The target, a bacterial DUF2089 domain-containing protein, has the sequence: MESGGVPVWFAELGDEDREFVRRVVLASGSLKELAEGYGVSYPTIRVRLDRLIARVKAAEAARGADPLERKVRVLVAEGVIDAGVGRQLLAAHRASLTRGGG

The starting design, a 94-residue minibinder, has the sequence: SEEEELEIYLRLEAKAAELARRLGGSDDEETAREILSEFAAFVKSLIREYGPANANTILFLARPVKDHALARRIKSPEAARVLFRDFDEALRRN

The site is mostly helical. Binder helix 1 lies along target P43, T44, V47, R51 and R55. Binder helix 3 covers target Y38, V40, T44, I45 and R48 and reaches the target's acidic D15 and E16. All structures and binding effects described here are computed predictions, not measurements. Each trial mutates the reference, the best binder so far.

Trial 1 makes A17L in helix 1, where the alanine grazes target E78, G79 and V80. For this variant, the predicted strength of binding grows, and it becomes the reference. L17 has no stable target contact, but binder Y9 gains a hydrogen bond to target R55. The benefit may be indirect, perhaps through packing within the binder.

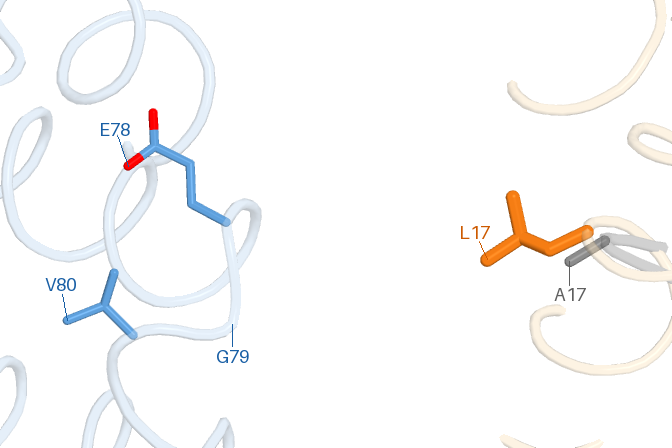
A17L is shown with the old side chain in gray, the new one in orange and target E78, G79 and V80 in blue. In every panel, a dashed line is a polar contact in that particular model; the discussion ignores those that don't recur across predictions.

Trial 2 makes P64L in helix 3, where the proline rests against target R48. When P64L is applied, contact with the target should weaken sharply. The variant has no reliable bound pose, so its contacts cannot be read, but leucine may be too bulky for this spot.

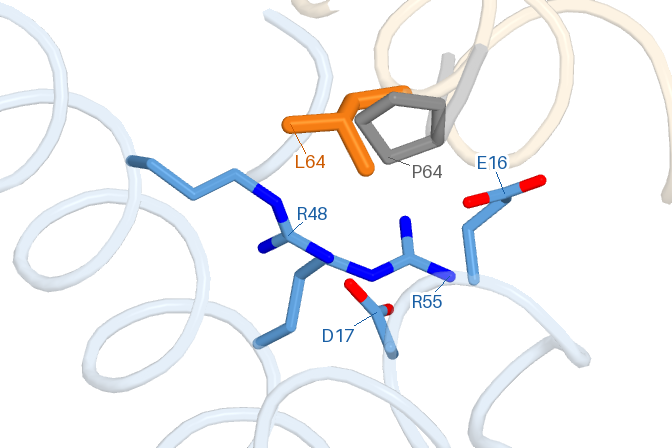
P64L is shown with target E16, D17, R48 and R55.

Trial 3, R72Y, replaces a helix 3 arginine that forms a salt bridge with target E12 and a hydrogen bond to its backbone. In silico, the variant's affinity declines relative to the reference. Y72 finds no lasting partner. Gains elsewhere, including a salt bridge from binder K66 to target E16, apparently do not make up for the lost charge pair.

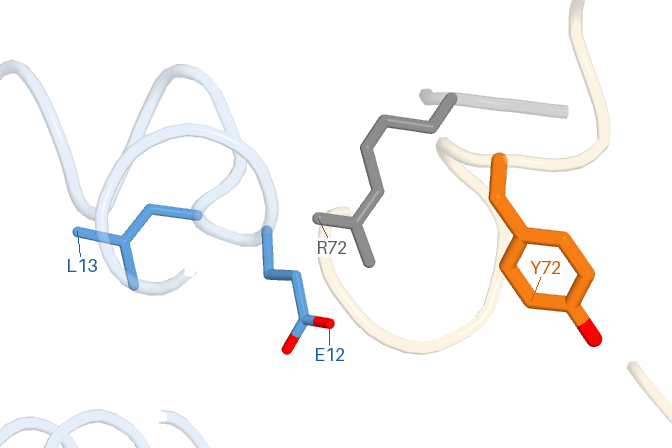
R72Y is shown with target E12 and L13.

Trial 4, F60I, replaces a helix 3 ring nestled among target Y38, V40, T44, I45 and R48. Put simply, F60I is predicted to make the binder stick less tightly. I60 only brushes target Y38 and V40, and the pose shifts, bringing binder E2 and E5 to target S41. The shorter, branched side chain probably cannot fill the ring's space.

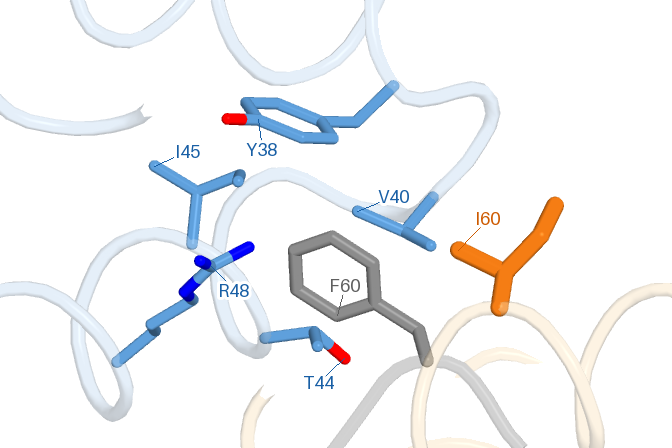
F60I is shown with target Y38, V40, T44, I45 and R48.

Trial 5 makes S1D at the N-terminus, where the serine lightly contacts target P43. For this variant, the modelled strength of binding grows, and S1D joins A17L in the reference. D1 holds no consistent target contact, while binder E2 now packs against target P43. Aspartate may stabilize the start of helix 1, where negative charge is generally favorable.

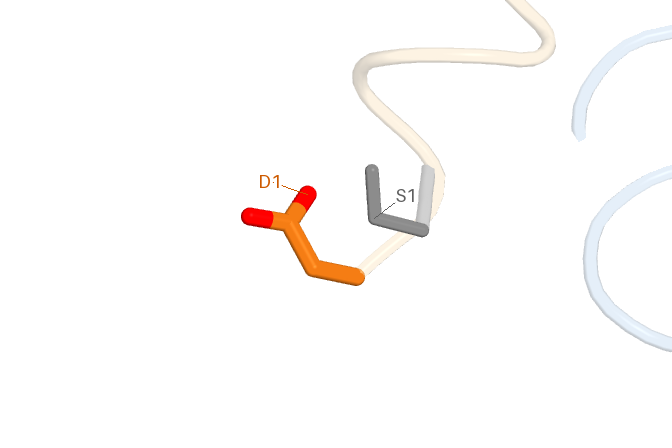
S1D is shown with the old binder laid onto the new pose and no target residue close enough to draw.

Trial 6, R63L, replaces a helix 3 arginine that lies against target E16 and forms a salt bridge with it. When R63L is applied, binding is expected to weaken. Leucine still touches target E16 but cannot pair with its charge, which likely explains the decline. Packing is also lost between binder E2 and target P43, and between binder L61 and target R48.

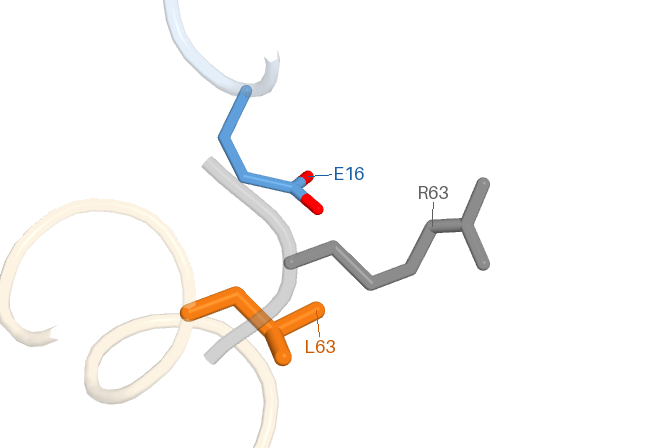
R63L is shown with target E16.

Trial 7 repeats F60I, now with S1D present, again removing the ring from among target Y38, V40, T44, I45 and R48. In silico, affinity falls far below that of the reference. As before, the pose shifts and isoleucine just skims target Y38 and V40. The repeat supports the view that F60 anchors the binder in this largely nonpolar patch.

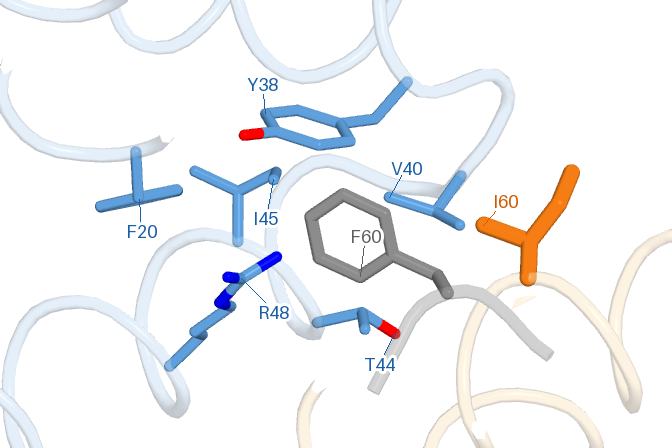
F60I is shown with target F20, Y38, V40, T44, I45 and R48.

Trial 8 makes L61Y in helix 3, where the leucine sits on target T44 and R48. In short, the binder is predicted to stick about as before, and the reference keeps L61. Tyrosine retains both contacts, reaches target V47 and hydrogen-bonds to the backbone of target T44. Losses may offset these gains, since binder E2 leaves target P43 and binder E5 leaves target V47.

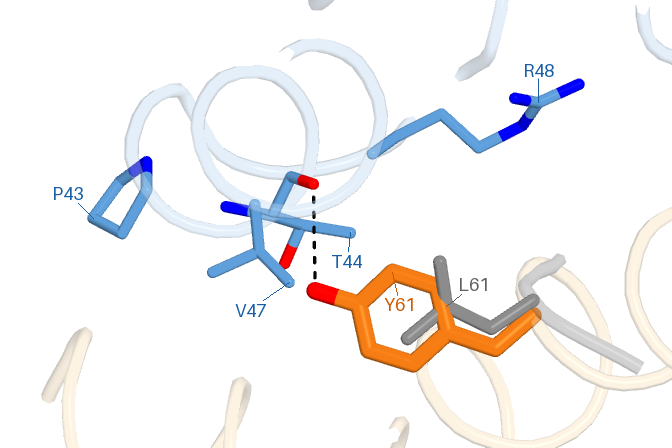
L61Y is shown with target P43, T44, V47 and R48.

Trial 9, Y9R, replaces a helix 1 tyrosine that lies across target V47 and R51 and hydrogen-bonds to target R55. For this variant, the computed strength of binding shrinks greatly. Of those partners, R9 keeps only R51, and the pose shifts. Repulsion between the two nearby positive charges is a likely cause.

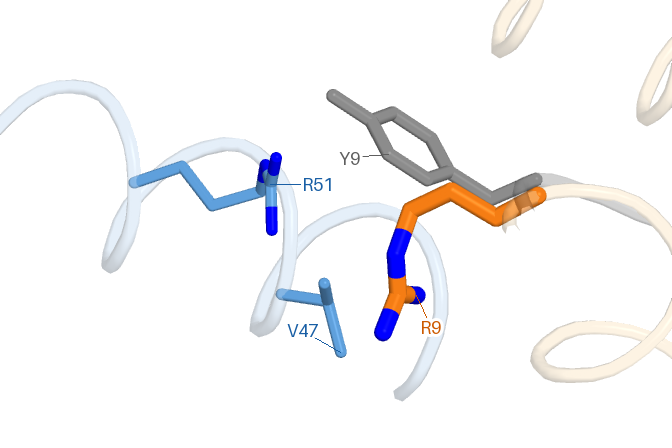
Y9R is shown with target V47 and R51, the old binder laid onto the new pose.

Trial 10, P64A, returns to the proline resting on target R48. When P64A is applied, modelled binding should persist essentially unchanged, and the reference keeps proline. Alanine preserves the contact. Binder F60 gains packing with target F20, while binder Y9 loses its bond to target R55. Set beside P64L, this suggests that compact size matters more here than the proline ring.

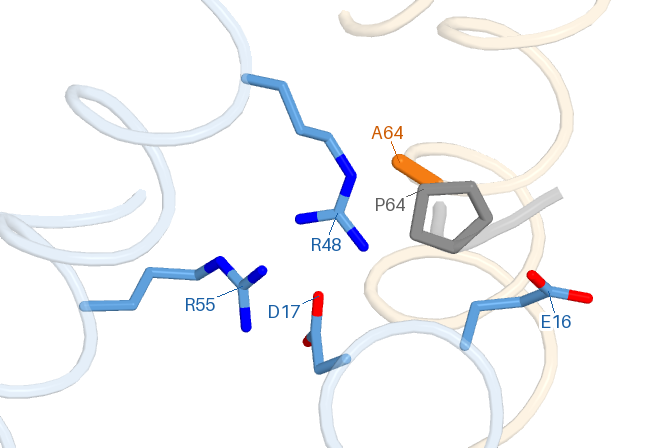
P64A is shown with target E16, D17, R48 and R55.

Trial 11, Y9F, removes the hydroxyl from the tyrosine that contacts target V47, R51 and R55. In silico, the variant's affinity drops below that of the reference. The ring still covers target V47 and R51 and adds R48, but the hydrogen bond to target R55 is gone, although binder E13 now pairs with that arginine. A wholly nonpolar ring may suit these charged surroundings less well.

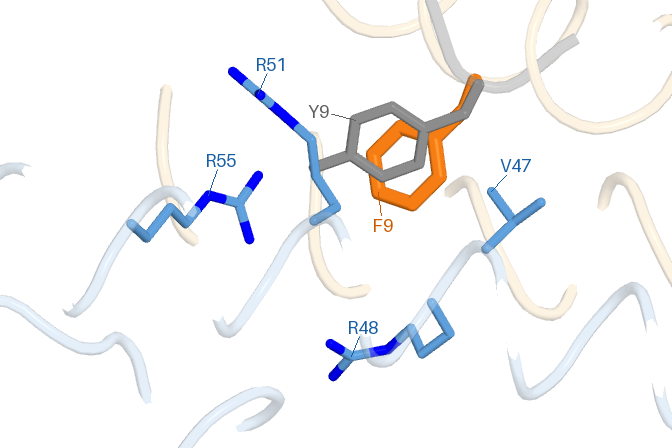
Y9F is shown with target V47, R48, R51 and R55.

Trial 12 makes E2F in the N-terminal loop, where the glutamate touches target P43 and V47 and lies near the like charge of target D50. Put simply, E2F is predicted to make the binder stick far less tightly. F2 packs against target R46 and V47, while binder E5 loses target V47 and binder L61 loses target R48. The ring may disturb neighboring packing enough to outweigh any relief of repulsion.

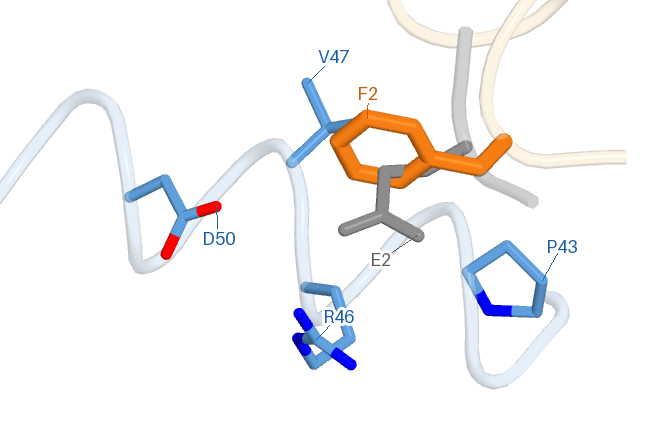
E2F is shown with target P43, R46, V47 and D50.

Trial 13, Y9E, puts an acid in place of the tyrosine beside target V47, R51 and R55. For this variant, the predicted strength of binding shrinks. E9 touches target V47 and R51 and forms salt bridges with target R51 and R73. The pose shifts, with binder L10 meeting target G86, R87 and L90, so the new charge pairs may come at the cost of overall fit.

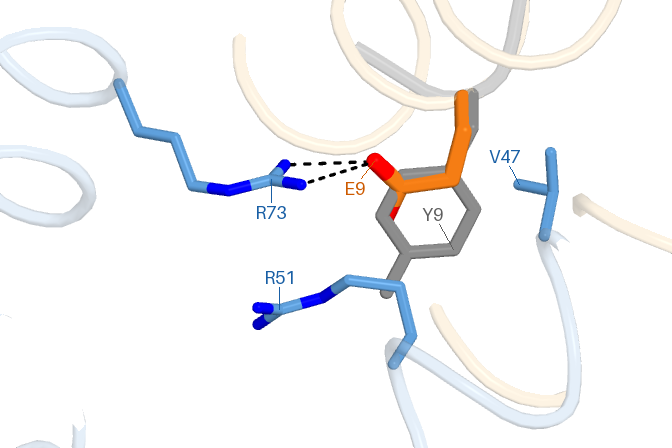
Y9E is shown with target V47, R51 and R73, the old binder laid onto the new pose.

Trial 14, E2P, again replaces the glutamate lying against target P43 and V47. When E2P is applied, binding is expected to weaken greatly. Proline keeps only the contact with target P43. Both mutations at this position remove a flexible, acidic side chain, which may both fit this surface and support the start of helix 1.

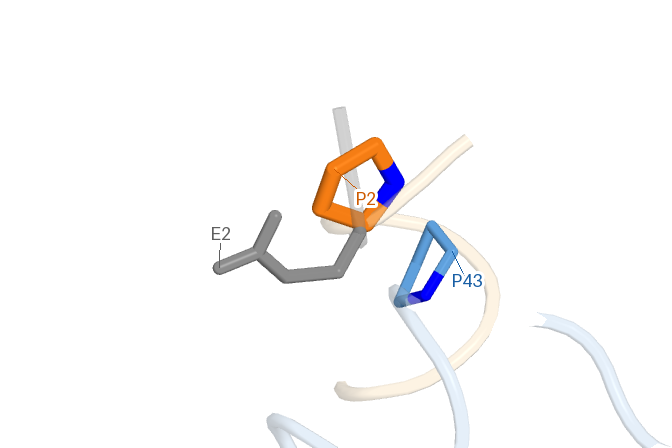
E2P is shown with target P43, the old binder laid onto the new pose.

Trial 15, Y9S, swaps the tyrosine facing target V47, R51 and R55 for a small polar residue. In silico, affinity is on par with the reference, which keeps Y9. Serine scarcely reaches target V47 and R51. Binder E13 gains a salt bridge with target R55, and binder T57 loses its hydrogen bond to target T44. These contacts do not explain why serine is tolerated when phenylalanine, with the same new bridge, is not.

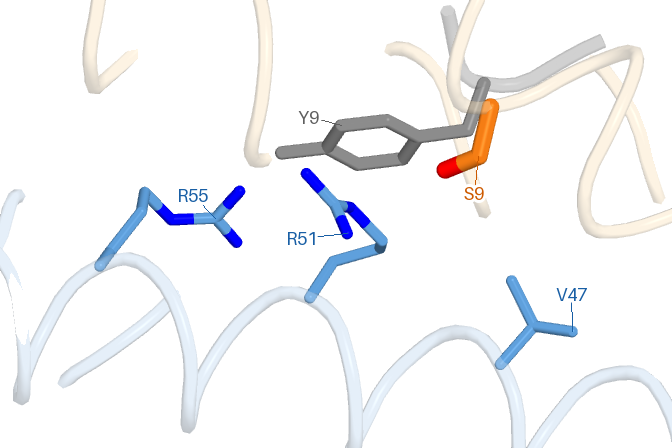
Y9S is shown with target V47, R51 and R55.

Trial 16, H68W, replaces a helix 3 histidine that both packs against and hydrogen-bonds to target R55. In short, H68W is predicted to loosen the binder's hold. Tryptophan keeps the packing but loses the hydrogen bond, a loss that a new salt bridge from binder E13 to target R55 apparently does not repay.

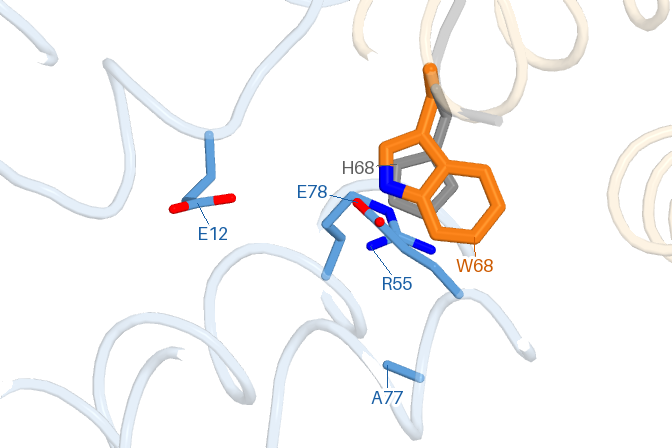
H68W is shown with target E12, R55, A77 and E78, the old binder laid onto the new pose.

The best design overall is A17L/S1D, which has a confidently modelled interface and is predicted to bind far better than the start. Its sequence is: DEEEELEIYLRLEAKALELARRLGGSDDEETAREILSEFAAFVKSLIREYGPANANTILFLARPVKDHALARRIKSPEAARVLFRDFDEALRRN

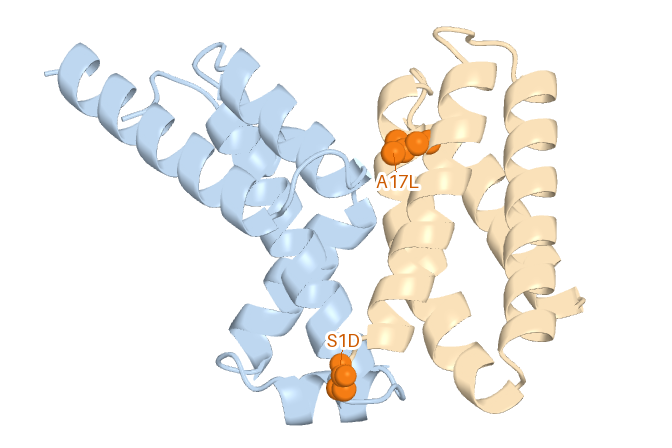
The final complex is shown with the target in pale blue, the binder in pale orange and the A17L/S1D side chains as orange spheres.

The predictions favor a binder whose helix 3 sets an aromatic F60 among target Y38, V40, T44, I45 and R48, supported by leucine or tyrosine at position 61 and a compact proline or alanine at 64. Around this core, they favor positive R63 and R72 opposite target E16 and E12, and a hydrogen-bonding H68 at target R55. Binder N56, T57 and D67 add hydrogen bonds, and binder E5, L6 and E13 add packing and a salt bridge, though none of these is varied.

Toward the binder's N-terminus, the predictions prefer glutamate at position 2 and tyrosine or serine, both neutral and hydroxyl-bearing, at 9. Aspartate at 1 and leucine at 17 help without lasting target contacts, possibly by steadying the binder itself. The predictions argue against isoleucine at 60, leucine at 64, tryptophan at 68, loss of charge at 2, 63 or 72, and either a charge or phenylalanine at 9.